# Reshaping a minibinder's interface with CsoR

CsoR is a copper-sensing transcriptional repressor from Bacillota. The site considered here was a largely helical surface in the latter half of its sequence, where hydrophobic side chains lie among charged ones.

Target sequence: MNEAKMKAANKLKTARGQLDGIIKMIEEDRYCVDVSTQILSSIGLLKKANIDILNSHIRSCVATAILEGEDHGEAKIEEIINIIDKYIK

Starting minibinder, 94 residues long: SKKLKKLIKKVKKKVKKKAKKAKKKIKKSDDPEEVAVEFMKQLLEIIFNDIIEAVKKNNFSEEDKKEIKKFIRDLLKTNFRKFLRAVKEKLASQ

In silico complex, binder last:
């Protein structure tokens, strides 16, 4: 497991704990705005974990282009583009 | 739109500055592939921190969003090709 994937896994573990805490806040009838703010924080952390995964893919894109040809590397870049497109909706 | 032109100009300036620095570094580097990887990671960070954040904070039209997607696609593909060429040239000179 490379460094970028390990960073993503650690962020996902942290987000899991945040979600448990948010559920507890709801069970304790905490103010809805405070709950919403914590949900937004968790969304931010998940987005950062996804960026770590995309960064691990960047190295593969460059390596593939060098070893297998520019067209194969560009196909991997296209995969990243398709994911980024989902953030613009 | 005026917001779109401003965003594109800002991002182009940031990318141009980092690209110039990275290209110089490749010519001097014992590991030009790693320099290219780091630049492409920086480009991805600019896309998320500047472009995606701007889309989140602003009410861009559907036409503007279509242009933004095209801009991102061109930005990634053009810089990938440019830096791959620079890496290949450096490796060939070794």
């Amino acid at each position: 497991m490379n460094e970028a994937k390990m960073k993503a896994a650690n962020k996902l573990k942290t987000a899991r704990g945040q979600l448990d805490g948010i559920i507890k806040m709801i069970e304790e009838d905490r103010y809805c705005v405070d709950v919403s703010t914590q949900i937004l924080s968790s969304i931010g952390l998940l987005k950062k974990a996804n960026i770590d995964i995309l960064n691990s893919h960047i190295r593969s894109c460059v390596a593939t282009a060098i070893l297998e040809g520019e067209d194969h590397g560009e196909a991997k870049i296209e995969e990243i583009i398709n994911i980024i497109d989902k953030y613009i909706k | 739109s005026k917001k779109l032109k401003k965003l594109i100009k800002k991002v182009k300036k940031k990318v141009k500055k980092k690209a110039k620095k990275a290209k110089k570094k490749i010519k001097k580097s014992d590991d030009p592939e790693e320099v290219a990887v780091e630049f492409m990671k920086q480009l991805l960070e600019i896309i998320f921190n500047d472009i995606i954040e701007a889309v989140k904070k602003n009410n861009f039209s559907e036409e503007d969003k279509k242009e933004i997607k095209k801009f991102i696609r061109d930005l990634l593909k053009t810089n990938f090709r440019k830096f791959l060429r620079a890496v290949k040239e450096k490796l060939a000179s070794q």

All structures and binding effects described here were predicted by computation, not measured. The binder met the target through its second and third helices. Each mutant was made from, and compared with, the parent sequence, meaning the best design up to that point.

## Helix 3 and the start of helix 2

The substitution K90Q left the modelled interaction about the same. Neither lysine nor glutamine at this position, late in binder helix 3, made steady contact with the target, and the parent sequence was kept.

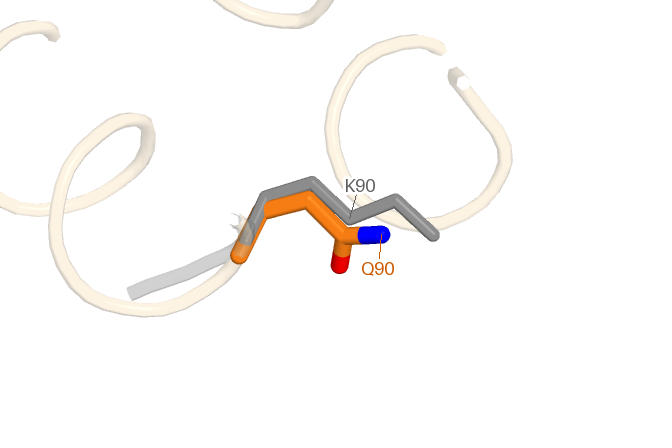
K90Q, with no target residue near enough to draw; close-ups show old side chains in gray, new ones in orange and target residues in blue. Dashes in these pictures mark polar contacts in a single prediction; a bond that most other predictions lack is treated as absent in the text.

Combining E33N, L84G and V87I gave a predicted loss. In binder helix 2, Glu33 had rested against target Val62 and Ile66, whereas Asn33 only grazed Ile66 and Leu67. In helix 3, Gly84 gave up leucine's contacts with target Ala65 and Glu70, although Ile87 settled more closely against target Ile66. Glycine removes a side chain and tends to destabilize helices, making it a plausible cause, but this mutant did not isolate it.

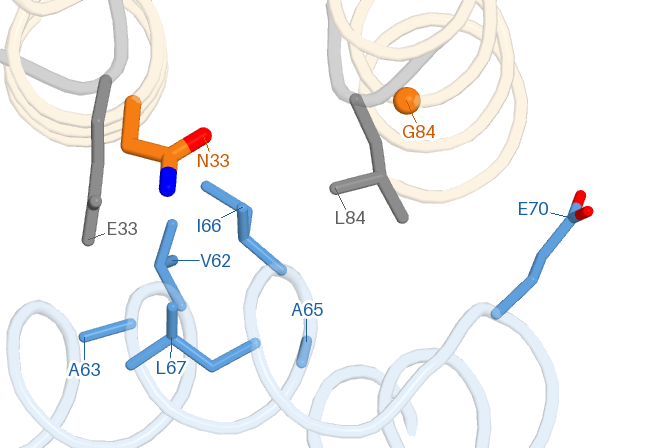
E33N and L84G, with target Val62, Ala65, Ile66, Leu67 and Glu70.

K69Q, in helix 3, made no appreciable difference to predicted binding. Glutamine lay against target Asp85 and Ile88 just as lysine had, suggesting that the positive charge added little. It was not adopted.

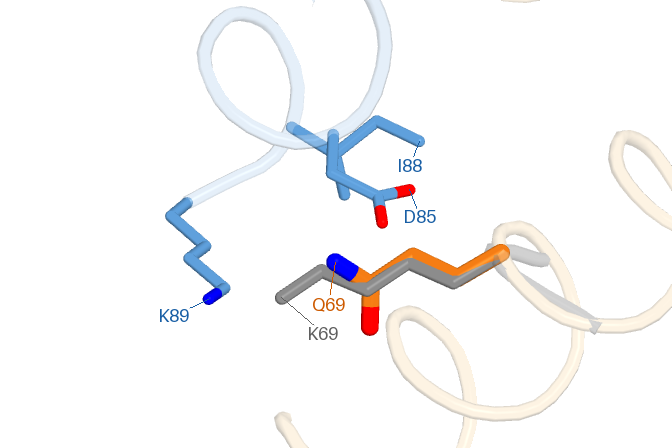
K69Q beside target Asp85, Ile88 and Lys89.

The mutant carrying I68A, R73M and R81E in helix 3 was expected to be a far weaker binder. In the parent sequence, Arg73 and Arg81 formed salt bridges with target Glu78 and Glu74, respectively, while Ile68 only brushed target Ile88. The mutant could not be placed reliably on the target, so its contacts were unknown. Removing two positive charges and adding a negative one opposite an acidic surface may explain the loss.

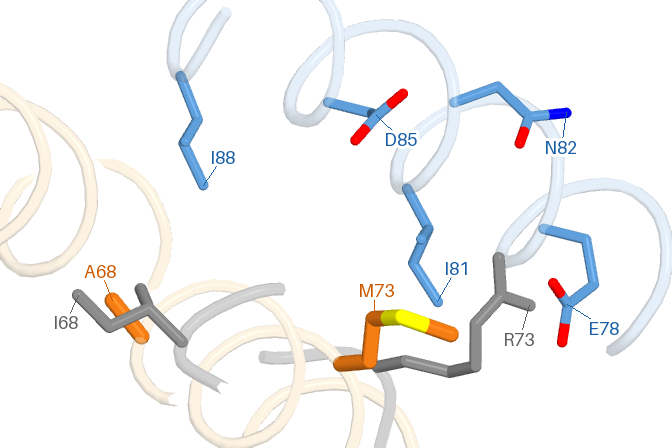
R73M and I68A, with target Glu78, Ile81, Asp85 and Ile88.

## Along helix 2

With K41Q, the modelled interaction got stronger. Binder Lys41 had leaned on target Asn55 and Ile58, which put its charge near the similarly positive target Arg59. Gln41 preserved that packing and added a hydrogen bond to the backbone of Asn55. The neutral amide probably helped by relieving repulsion while supplying a polar contact. This mutant became the parent sequence.

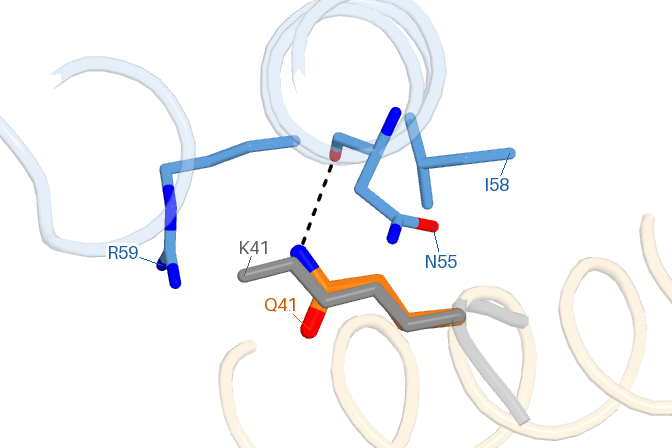
K41Q among target Asn55, Ile58 and Arg59.

E33A produced neither a predicted gain nor a loss, and was not kept. Alanine only skimmed target Val62 and Ile66, against which glutamate had packed, so those contacts appeared to contribute little.

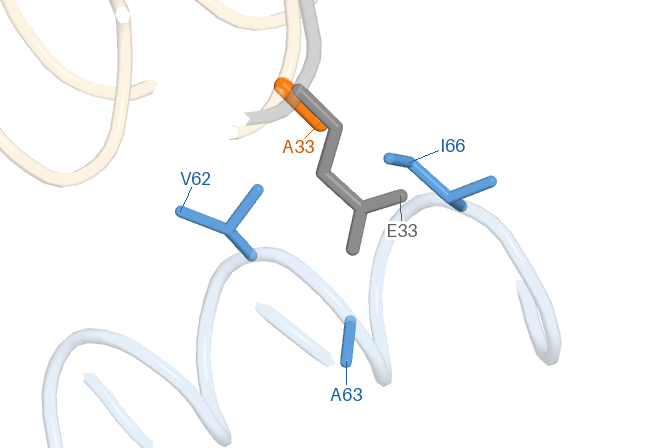
E33A next to target Val62, Ala63 and Ile66.

L44W brought a predicted loss. Binder Leu44 had touched target Leu54 and Asn55, while tryptophan reached Leu54, Ile58, Ile80 and Ile84. However, binder Met40, Ile47 and Phe48 lost their respective contacts with target Ile58, Ile84 and Leu54. The large ring seemed to gain its contacts by displacing its neighbours.

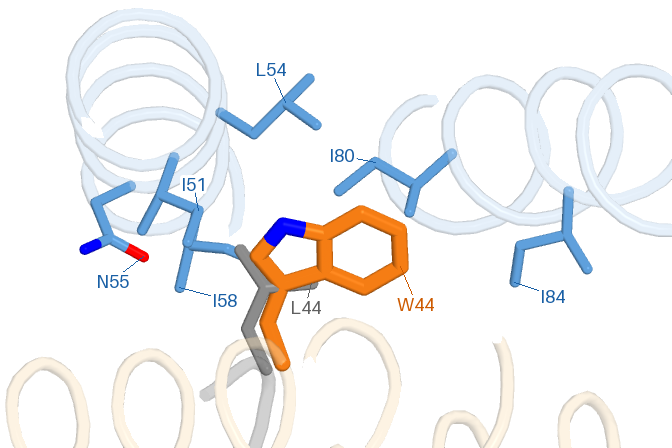
L44W with target Leu54, Asn55, Ile58, Ile80 and Ile84.

The E38Q mutant was expected to bind about as well as the parent sequence, which stayed in place. Neither the acid nor the amide engaged the target consistently.

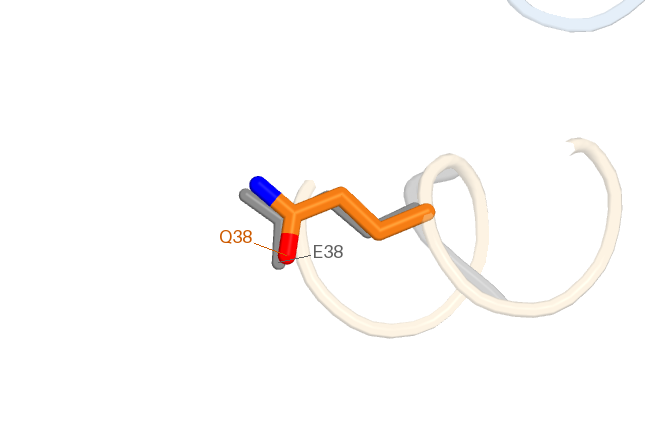
E38Q, with no target residue close enough to be shown.

After E34I, the modelled interaction was essentially unchanged. Binder Glu34 had formed a salt bridge with target Arg59, and isoleucine found no lasting partner. Exposed salt bridges compete with water and often contribute little, which may have been the case here. Glu34 stayed.

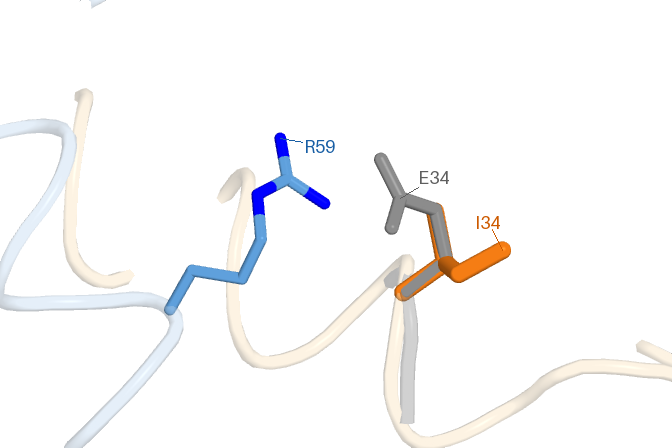
E34I and target Arg59.

K56E yielded a predicted gain. Binder Lys56 had been near target Lys47 in the starting design, although it had no steady contact in the parent sequence. Glu56 formed a salt bridge with that lysine, so reversing the charge apparently turned an idle position into a useful one. The substitution was carried forward alongside K41Q.

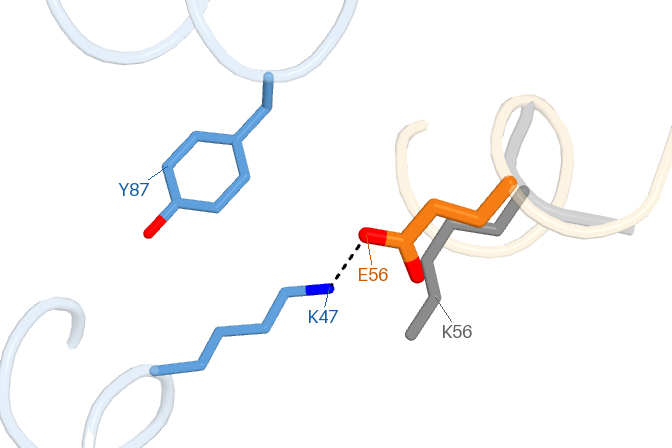
K56E near target Lys47 and Tyr87.

## Across the two contact helices

Together, E34Y, E56R and L84A made the modelled interaction much weaker. Binder Tyr34 and Arg56 had no stable contacts, so the salt bridges to target Arg59 and Lys47 disappeared. Binder Ala84 still touched target Glu70 but no longer reached Ala65, and binder Gln41 lost its hydrogen bond. Since the bridge from position 34 had seemed dispensable, positions 56 and 84 were the likelier causes, though their effects could not be separated.

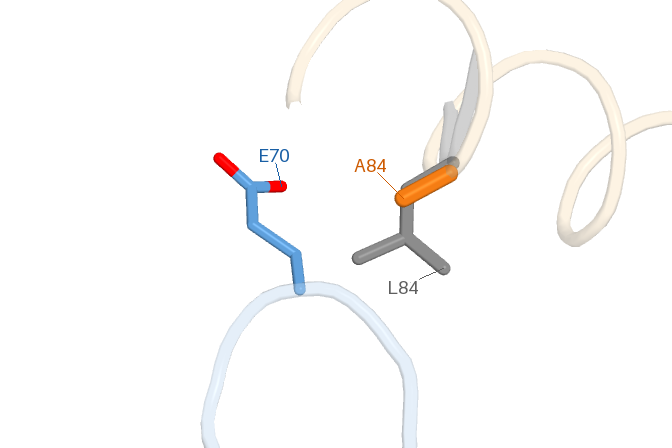
L84A with target Glu70, the old binder superimposed on the new pose.

The mutant with K5E, K21E and Q41Y was expected to be a weaker binder. Positions 5 and 21, in binder helix 1, had no steady target contact before or after. Binder Tyr41 still lay against target Asn55 and Ile58, but hydrogen-bonded to Arg59 instead of the Asn55 backbone. Target Asn55 also lost its packing with binder Leu44 and a hydrogen bond from binder Glu45. The ring may have disrupted this cluster, although the helix 1 charge reversals could have contributed.

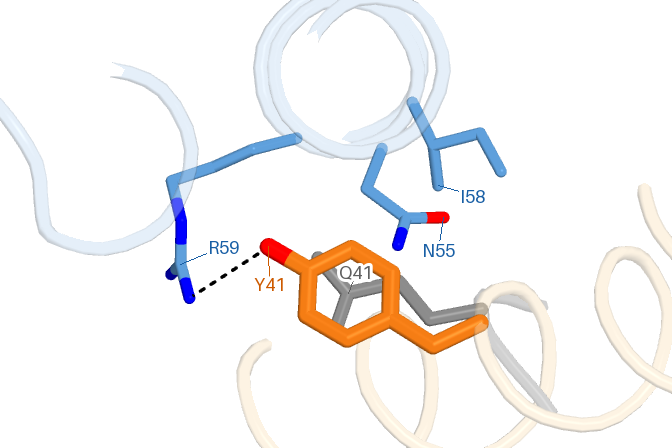
Q41Y among target Asn55, Ile58 and Arg59.

F48W, E56Y and R73N in combination led to a predicted loss. Binder Trp48 retained phenylalanine's contacts with target Ile51, Leu54 and Tyr87, but not Ile84. Binder Tyr56 merely brushed target Tyr87 and gave up the bridge to Lys47. Binder Asn73 still touched target Ile81 but lacked arginine's bridge to Glu78. Each substitution removed something, so none could be blamed alone.

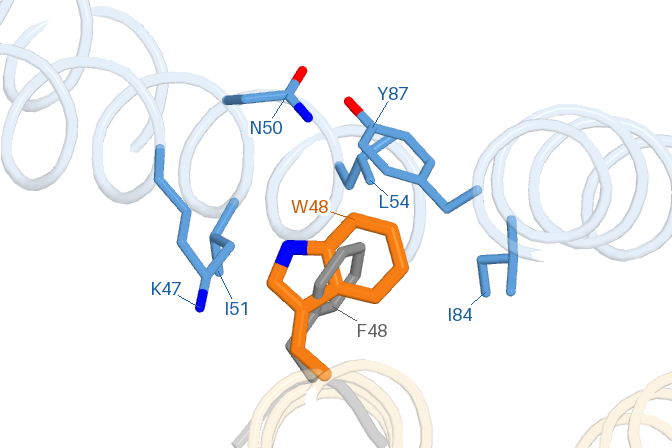
F48W with target Ile51, Leu54, Ile84 and Tyr87.

K88A, late in helix 3, was neutral for predicted binding and was not retained. Lysine had made only glancing contact with target Ala65 and Glu70, and alanine made none that persisted. Binder Arg81 and Arg85 picked up contacts with target Glu70, the latter a salt bridge, without evident benefit.

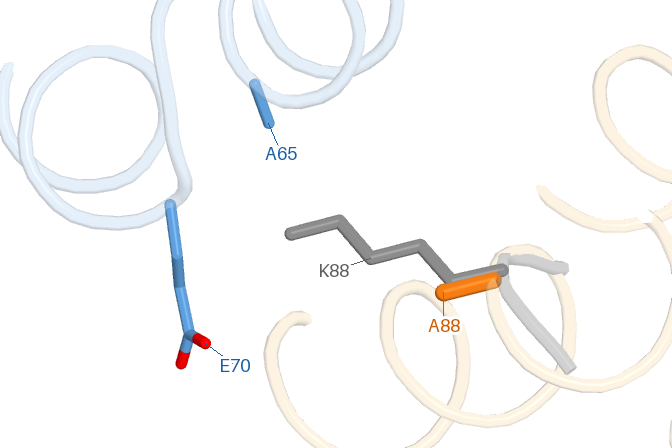
K88A beside target Ala65 and Glu70.

## Facing the target's C-terminal helix

With L76P, the modelled interaction got weaker. Proline touched target Ile81 as leucine had, and new contacts appeared elsewhere, so the contacts did not explain the result. Proline lacks the backbone hydrogen-bond donor that a helix uses, and it may have strained binder helix 3.

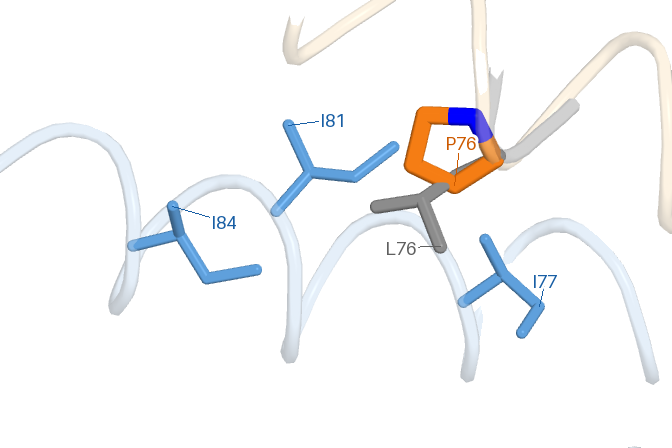
L76P opposite target Ile77, Ile81 and Ile84.

I52F, in helix 2, resulted in a predicted loss. Phenylalanine kept isoleucine's contacts with target Tyr87 and Ile88 and also reached Ile84, but binder Phe48 lost its own contact with that residue. As with L44W, a larger side chain seemed to compete with a well-placed neighbour.

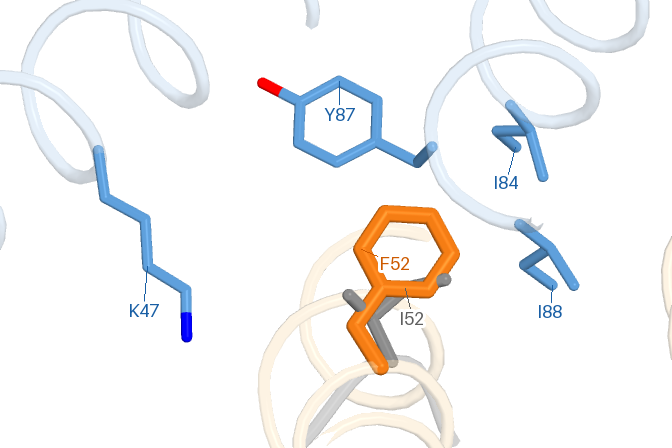
I52F with target Lys47, Ile84, Tyr87 and Ile88.

The L84Q mutant was expected to be a much weaker binder. Glutamine still lay against target Ala65 and Glu70, so lost contacts did not account for the drop. Partly burying a polar amide where leucine had been was probably costly. A need for a substantial nonpolar side chain would also fit the predicted losses of the combination mutants that placed glycine or alanine here.

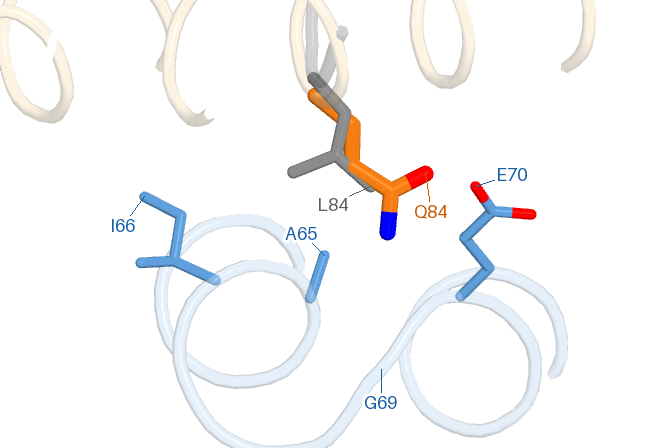
L84Q near target Ala65, Ile66, Gly69 and Glu70.

S29A, A36M and K77F together gave a predicted gain. Binder position 29, in a loop, had no steady target contact in either form. In helix 2, Met36 reached target Val62, which alanine had not. In helix 3, Phe77 gave up lysine's salt bridge with target Glu78, kept its contact with Ile81 and spread onto Glu74 and Ile77. Binder Arg81 also gained a salt bridge with target Glu70. The added packing plausibly outweighed the lost charge, though no substitution was tested alone. All three were kept.

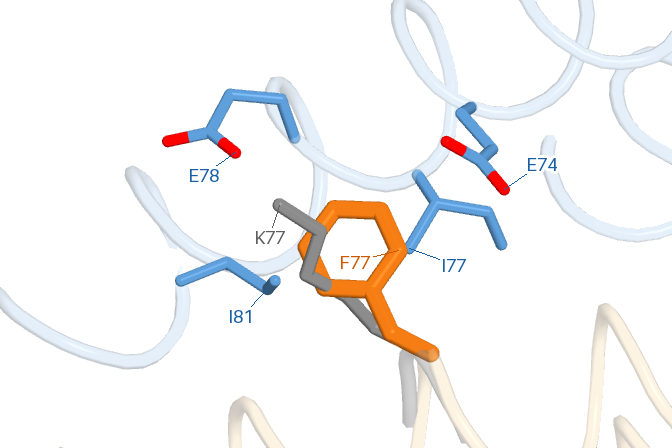
K77F against target Glu74, Ile77, Glu78 and Ile81.

## The whole interface

The best design carried S29A, A36M, K41Q, K56E and K77F. It was expected to be a far stronger binder than the starting design, and its interface was predicted with confidence.

Final sequence: SKKLKKLIKKVKKKVKKKAKKAKKKIKKADDPEEVMVEFMQQLLEIIFNDIIEAVEKNNFSEEDKKEIKKFIRDLLFTNFRKFLRAVKEKLASQ

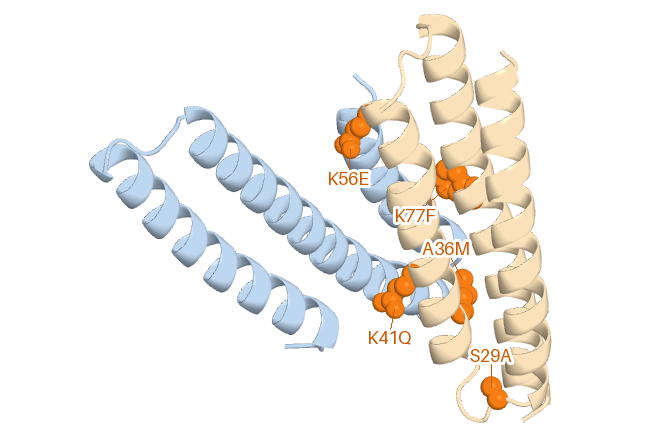
The final complex, with the target in pale blue, the binder in pale orange and side chains that differ from the start as orange spheres.

The predictions favored a hydrophobic face spanning both contact helices. On binder helix 2, Met36, Val37 and Met40 covered the region of target Ile58 and Val62, while binder Leu44, Ile47, Phe48 and Ile52 met target Ile51, Leu54, Ile84, Tyr87 and Ile88. On binder helix 3, Ile72, Leu76, Phe77 and Phe80 followed the target's C-terminal helix, and binder Leu84 supplied a nonpolar partner for target Ala65.

Around that face, they favored a neutral amide at binder position 41 beside target Asn55, and an acid at binder position 56 opposite target Lys47. They also supported keeping binder Arg73 and Arg81 facing the target's glutamates, though that evidence came only from combined substitutions. Binder positions 33, 34, 38, 69, 88 and 90 tolerated the single substitutions tried. The changes to avoid, by these predictions, were bulky aromatics at binder positions 44 and 52, proline at 76, stripping both arginines from the acidic patch, and replacing Leu84 with a polar or, probably, a very small residue.